Scientist: The target is a membrane protein from Mycobacterium haemophilum.

Target sequence: MNWTTVAGSLATCVMTIAATPAAPLPSAHAKNGDTHVTGEGLEQTLDCNDSTLMVDGTANIVTAKGTCWAVTLMGSSNTVIADTVINDITVYGWDQTVFFHNGEPFIKDRGRELGMVNRLQRVPG

Starting binder: QKKEKRKAGFGAAGNAKTNRRGRFLEFRKAFRALDKEAEKLIKAIKSASSKQRKILKKKIIKIFKKMYKVFDEFMAAEAA

Modelled complex:
Amino acid sequence: MNWTTVAGSLATCVMTIAATPAAPLPSAHAKNGDTHVTGEGLEQTLDCNDSTLMVDGTANIVTAKGTCWAVTLMGSSNTVIADTVINDITVYGWDQTVFFHNGEPFIKDRGRELGMVNRLQRVPG
Amino acid sequence: QKKEKRKAGFGAAGNAKTNRRGRFLEFRKAFRALDKEAEKLIKAIKSASSKQRKILKKKIIKIFKKMYKVFDEFMAAEAA
């Protein structure tokens, strides 16, 4: 069960990211603006195209191909599966899931101190 | 499946008279200000008593709802 793929942990020496831009400015750095999904129970596949993916609503499932500058989730029970996230993943609300394969984004879980459970993590594949 | 988010915003922001770039910048400013307000309260939770923590959590949730509303209103105006 072990994928010795270097893509995992060591190549991500994320210490450098955490030490430098601790607080990225989400809107100021997205070069292609925003990509928006708003709905209830939608399923979409889209190309992030270096934009900030913003998802609002309930129970939406978004597969984000390409590179997202950032991912922002609002509402509840939304799921994003992203290829690459560069700058940050920011989540408001609860029961949100972001799985991403590449990138070293800064994680801002605004619900954690409220006891809201969100699942924001890099995954293999 | 409550689809009220789109219909509610159709007449919100006069389409022809509004500078679209200006509206986007105003939305971003308002959204960021609410996030900063929430961050301040979230930081206060760490040193709050259990009673104060409950009060702060309710305030933060209200801020999240305002952020959702600001975003949805902007989206409704852009769709018009």

Colleague: Every structure and binding outcome here is predicted from modelled complexes, not measured.

Scientist: For the first step, could you tell me whether D72K tends to improve or spoil binding?

Colleague: It is predicted to spoil it. Asp72, on the binder's second helix, sits near the target's Asp56, so reversing its charge looks attractive. Yet the lysine variant has no reliable pose, and the contacts don't explain why.

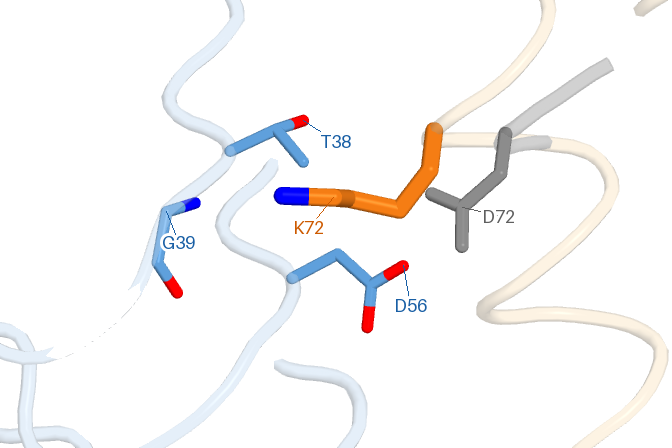
D72K, with the old side chain gray, the new one orange, and target residues Thr38, Gly39 and Asp56 blue. In every panel, a dashed line is a polar contact in that particular model; only those that persist from model to model count as bonds in the text.

Scientist: I'm worried I45K might wreck binding. Should I be?

Colleague: Yes, binding is predicted to worsen. Ile45, on the binder's first helix, rests against the target's Glu113. Lysine could in principle pair with that acid, but the binder's placement becomes uncertain, suggesting that nonpolar packing matters more here.

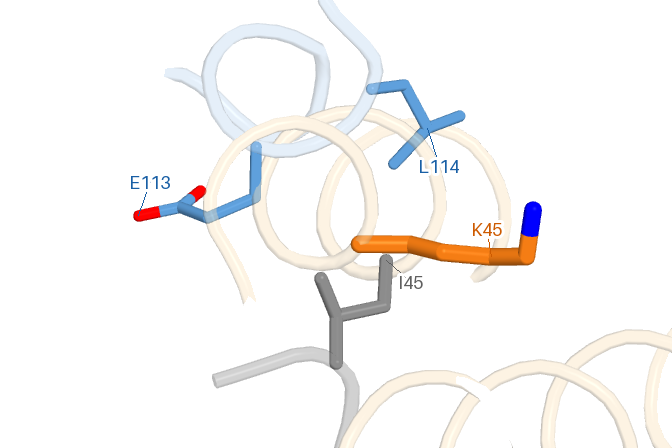
I45K beside target residues Glu113 and Leu114.

Scientist: Is binding worse or better with D35N?

Colleague: Worse, in the prediction. The binder's Asp35, on the first helix, packs against and hydrogen-bonds to target Tyr92, and forms a salt bridge with target Arg110. Asparagine is similar in size but gives no dependable pose, probably because it lacks the charge.

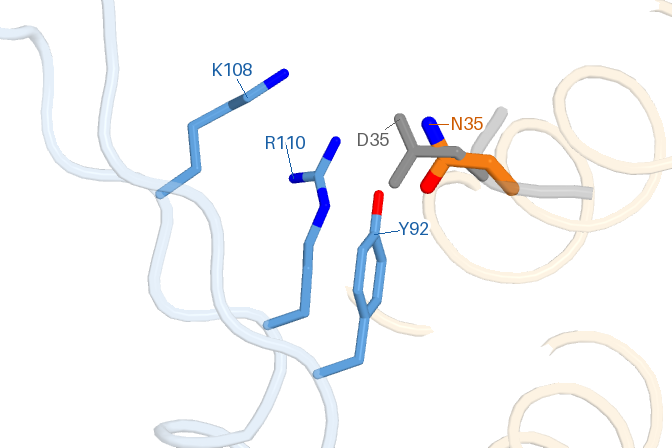
D35N with target residues Tyr92, Lys108 and Arg110.

Scientist: Is M75L an upgrade?

Colleague: Yes, a predicted upgrade, and it becomes the current lead. Met75, late in the binder's second helix, touches target His36, while leucine also reaches target Thr38. The pose shifts, so binder Phe31 gains target Thr72 and binder Phe64 loses target Leu114. The branched, less flexible side chain may sit better on this strand.

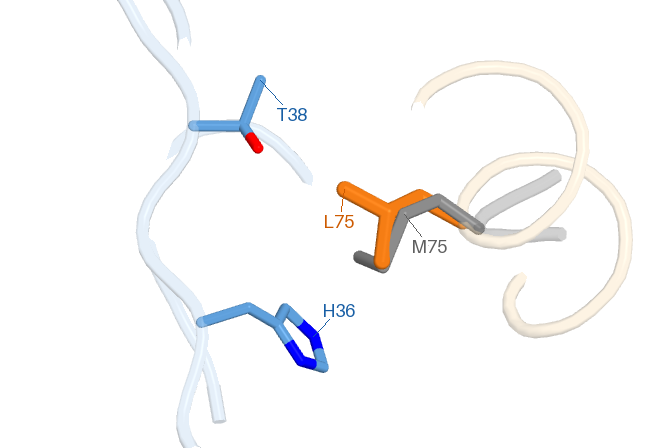
M75L with target residues His36 and Thr38.

Scientist: Does F24W tend to improve or spoil binding?

Colleague: It improves predicted binding greatly, and joins M75L in the current lead. Phe24, on the binder's first helix, lies against target Asp34. Tryptophan keeps that contact and extends to target Gly33, so its larger ring plausibly covers this edge of the site more fully.

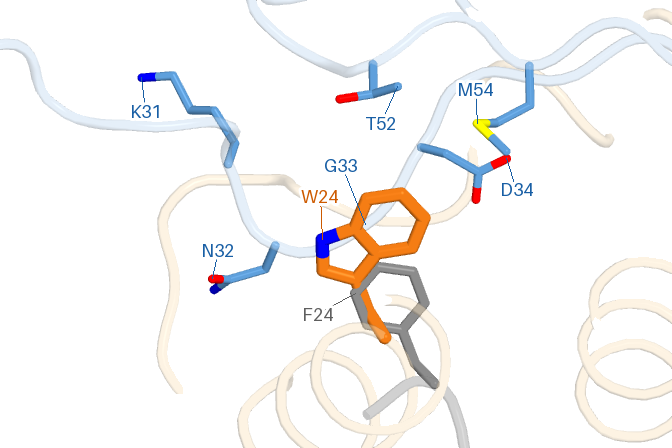
F24W among target residues including Gly33, Asp34 and Met54.

Scientist: Should I worry that I61T might wreck binding?

Colleague: Yes, it is expected to be far worse. In the current lead, Ile61 on the second helix nestles against the target's Leu114 and Met116. Threonine only grazes them, and the pose moves. A smaller, polar side chain seems a poor match for this greasy patch.

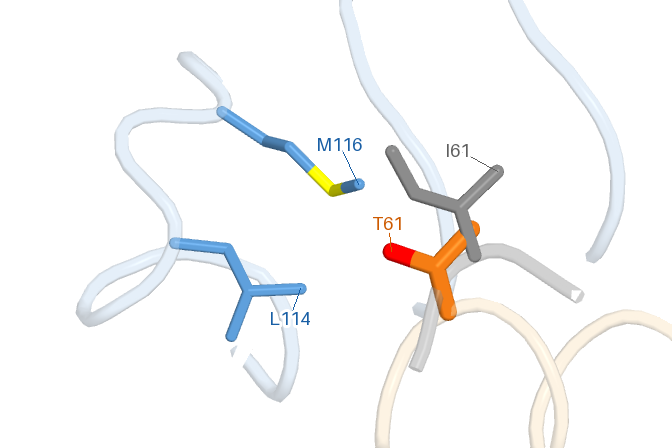
I61T with target residues Leu114 and Met116.

Scientist: Is binding worse or better with I42T?

Colleague: Worse, as modelled. Ile42, on the binder's first helix, lies against target Arg110 and Glu113, whereas threonine retains only Glu113. The likely cost is lost packing along the arginine's long side chain.

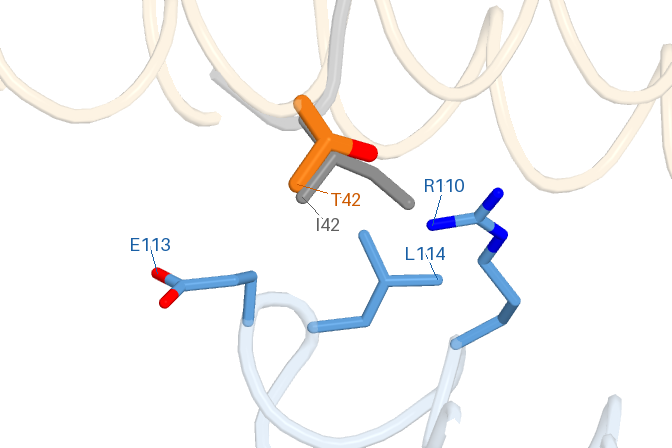
I42T with target residues Arg110, Glu113 and Leu114.

Scientist: Is F64V an upgrade?

Colleague: No, a large predicted downgrade. Phe64, on the binder's second helix, presses against target Tyr92 and Arg110. With valine, no convincing complex emerges. It is probably too short to replace a ring that suits both aromatic and positively charged neighbours.

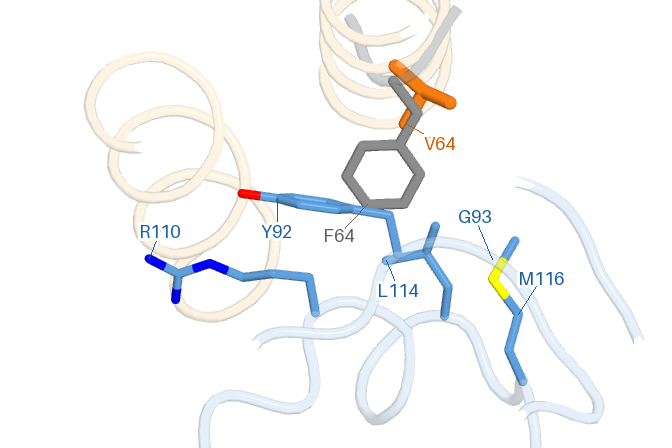
F64V among target residues including Tyr92, Arg110 and Met116.

Scientist: Could you tell me whether F71I improves or spoils binding?

Colleague: It is predicted to spoil it badly. Phe71, on the binder's second helix, spans the target's His36, Met54, Asp56 and Met74. The isoleucine variant cannot be placed with confidence. It is still hydrophobic, but presumably lacks the breadth to cover that surface.

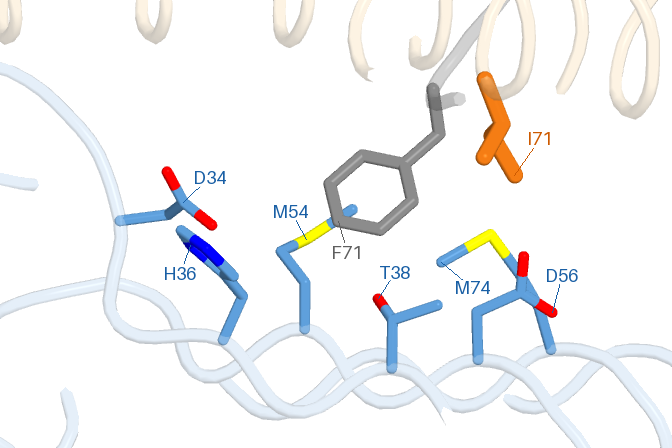
F71I among target residues including His36, Met54, Asp56 and Met74.

Scientist: I'm worried about G14N. Should I be?

Colleague: No, it seems to leave predicted binding alone. Position 14 is in a binder loop, where neither glycine nor asparagine makes lasting contact with the target. The edit is not carried forward.

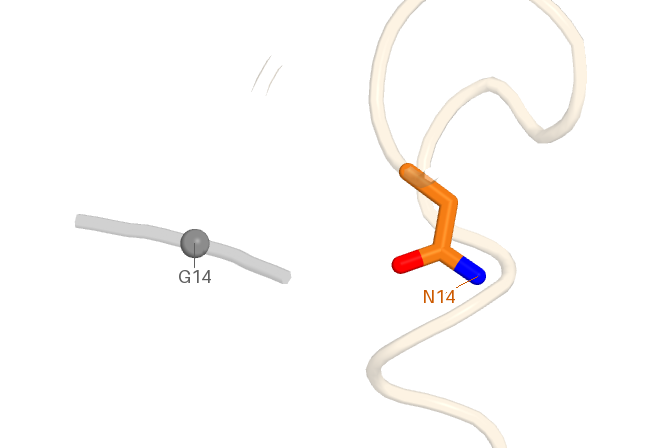
G14N, with no target residue close enough to be drawn.

Scientist: Is binding worse or better with F64Y?

Colleague: Far worse, by prediction. Tyrosine preserves the ring that binder Phe64 sets against target Tyr92 and Arg110, yet no trustworthy pose results. Its hydroxyl may crowd the site or be buried without a partner.

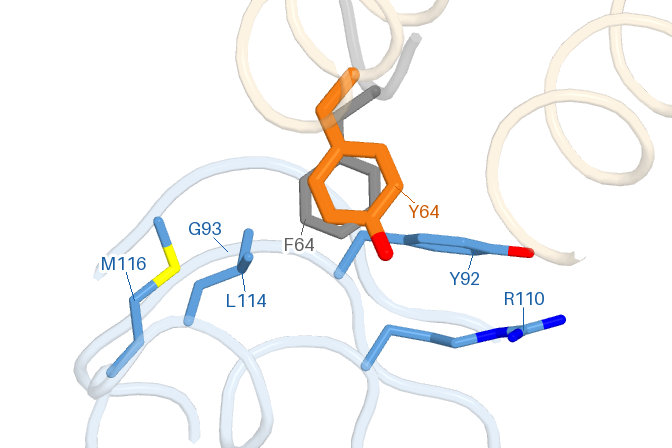
F64Y among target residues including Tyr92, Gly93 and Arg110.

Scientist: Is F74M an upgrade?

Colleague: No, a large computed downgrade. In the current lead, Phe74 on the binder's second helix has no persistent target contact, and neither does its replacement. The pose shifts, but the contacts don't account for the loss.

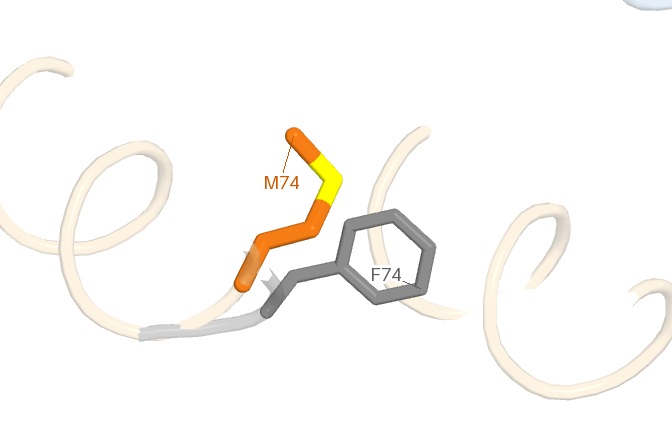
F74M on the binder, with no target residue near enough to show.

Scientist: Does F64L tend to improve or spoil binding?

Colleague: It is expected to spoil it severely. Leucine is bulkier than valine, but it too leaves the binder without a credible pose. Taken together, the edits here suggest that the site by target Tyr92 and Arg110 wants a flat, wholly nonpolar ring.

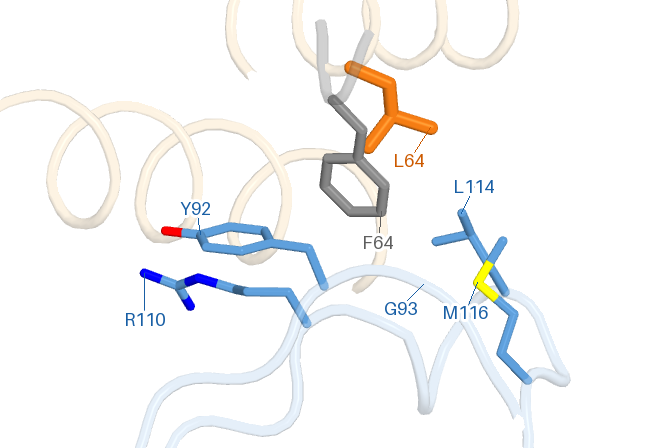
F64L among target residues including Tyr92, Arg110 and Leu114.

Scientist: Should I be worried that D35A might wreck binding?

Colleague: Yes, binding is predicted to worsen sharply. Alanine can make neither binder Asp35's salt bridge to target Arg110 nor its hydrogen bond to target Tyr92, and the pose is unresolved. Since asparagine also loses ground, the carboxylate itself appears important.

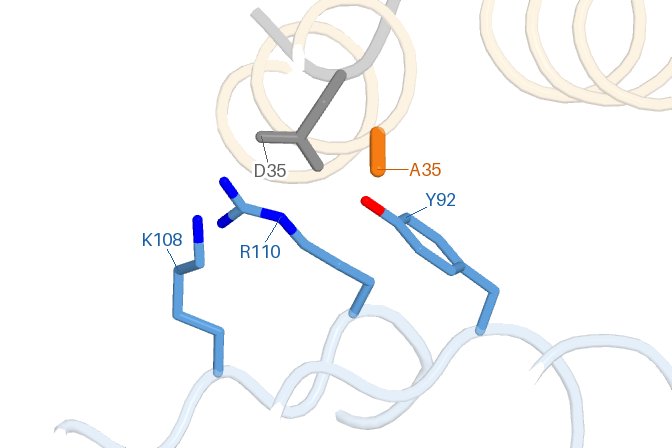
D35A with target residues Tyr92, Lys108 and Arg110.

Scientist: Is binding worse or better with Y68S?

Colleague: Better, in the prediction, so it joins F24W and M75L in the current lead. Tyr68, on the binder's second helix, packs against target Met74, Gly75 and Tyr92. Serine trades that for a hydrogen bond to target Asp56. The binder also resettles, bringing its Arg28 against target Met54 and its Phe64 against target Met116. The gain could come from the new bond, the new seating, or both.

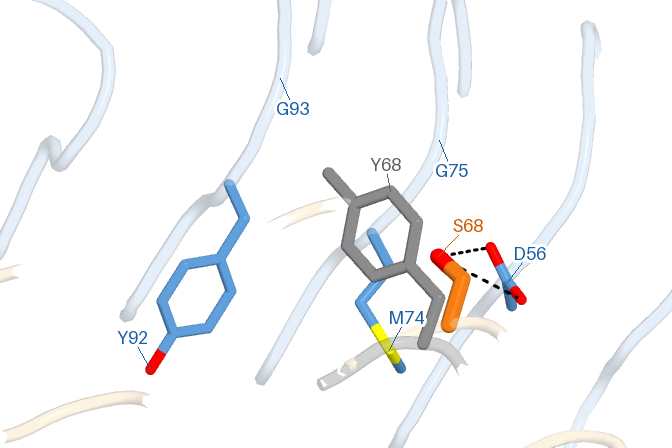
Y68S among target residues including Asp56, Met74, Gly75 and Tyr92.

Scientist: Is K46R an upgrade?

Colleague: No, more of a sidegrade as modelled, and it isn't kept. Lys46, on the binder's first helix, packs against target Glu113 and forms a salt bridge with it. Arginine loses the packing in a shifted pose but preserves the bridge, so either positive residue seems adequate.

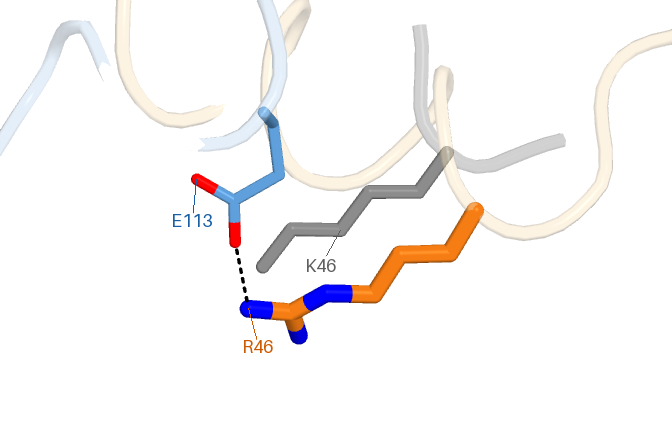
K46R beside target residue Glu113.

Scientist: Would you say I61M improves or spoils binding?

Colleague: It is predicted to do neither, so the binder keeps Ile61. Methionine maintains the contacts with target Leu114 and Met116 and, as the pose adjusts, adds target Trp94 without evident benefit. Set beside threonine, this suggests that sufficient nonpolar bulk is what counts.

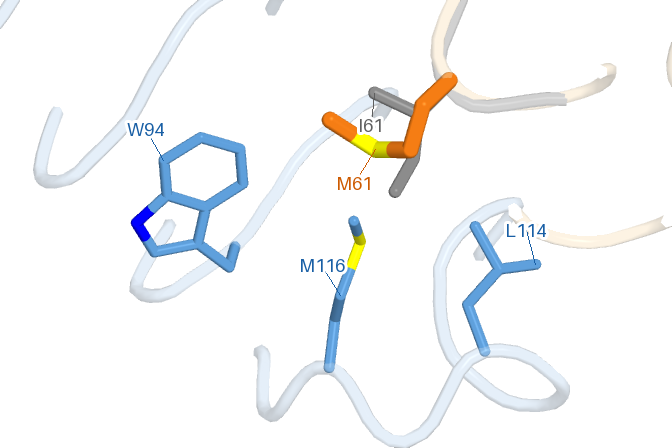
I61M with target residues Trp94, Leu114 and Met116.

Scientist: I'm worried F10L might hurt binding. Should I be?

Colleague: No, computed binding stays about level. Phe10, in a binder loop, only brushes target Thr35 and His36, and leucine makes no consistent contact. The pose shifts and the binder's Trp24 and Arg28 lose touch with target His29, apparently at little cost. The current lead stands.

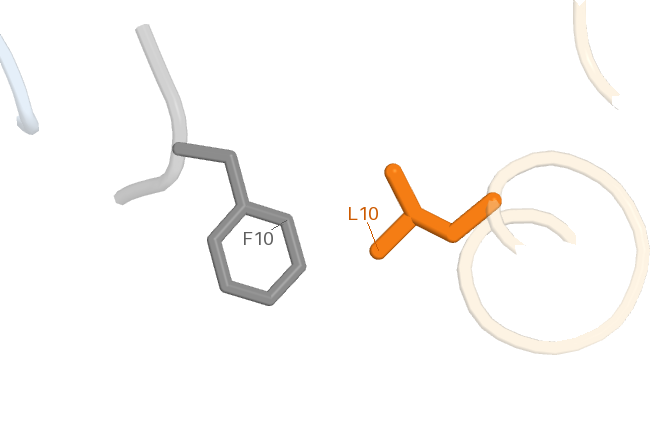
F10L, with no target residue close enough to appear.

Scientist: Is binding worse or better with A38I?

Colleague: Neither; the prediction is essentially unchanged. Ala38, on the binder's first helix, has no stable target contact, while isoleucine reaches target Tyr92 and Arg110. In the altered pose, binder Asp35 gains a salt bridge to target Lys108 and binder Phe64 meets target Leu114, but binder Glu39 stops packing against target Arg110. These changes may offset one another, and the edit is left out.

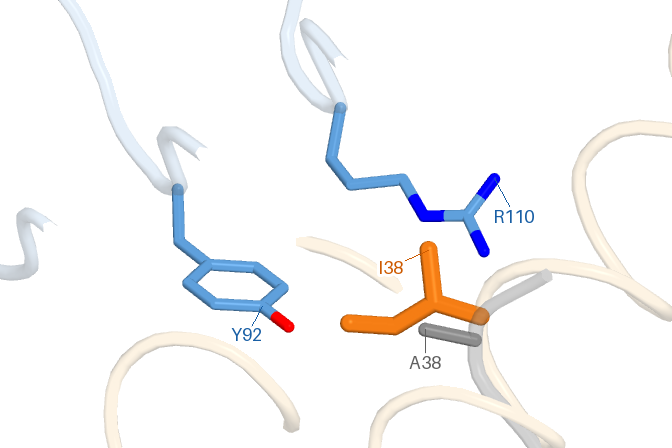
A38I with target residues Tyr92 and Arg110.

Scientist: Which design comes out best overall?

Colleague: The one carrying F24W, Y68S and M75L. It is predicted to bind far better than the starting design, with a confidently modelled interface.

Final binder: QKKEKRKAGFGAAGNAKTNRRGRWLEFRKAFRALDKEAEKLIKAIKSASSKQRKILKKKIIKIFKKMSKVFDEFLAAEAA

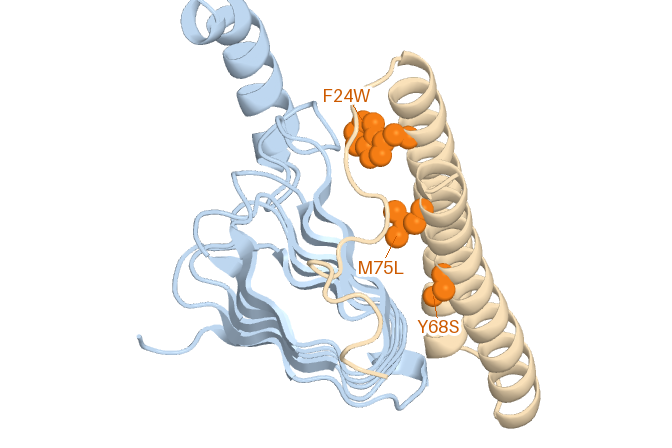
The final complex, with the target pale blue, the binder pale orange, and the side chains from F24W, Y68S and M75L as orange spheres.

Scientist: So what does this target want from a binder?

Colleague: The predictions favor two helices presenting a largely nonpolar face with well-placed charges. On the binder, that means phenylalanine at 64 against target Tyr92 and Arg110, aspartate at 35 bonding to the same pair, and phenylalanine at 71 across the patch around target Met54. Binder positions 42 and 45 favor isoleucine, and 61 takes isoleucine or methionine. The binder's Phe31 packing and its Arg28 and Glu39 salt bridges also line the interface, though no step tests them.

The predicted gains come from a larger ring at binder position 24, which in the final model hydrogen-bonds to target Asp34, leucine at 75 against target His36 and Thr38, and a small hydroxyl side chain at 68 facing target Asp56.

The predictions disfavor neutralizing the binder's Asp35, putting polar residues in place of those isoleucines, trading its Phe64 or Phe71 for aliphatic side chains, or adding a hydroxyl to Phe64. They also favor keeping its Asp72 and Phe74, for reasons the contacts leave open. Extra contacts alone, as at binder positions 38 and 61, bring no expected gain.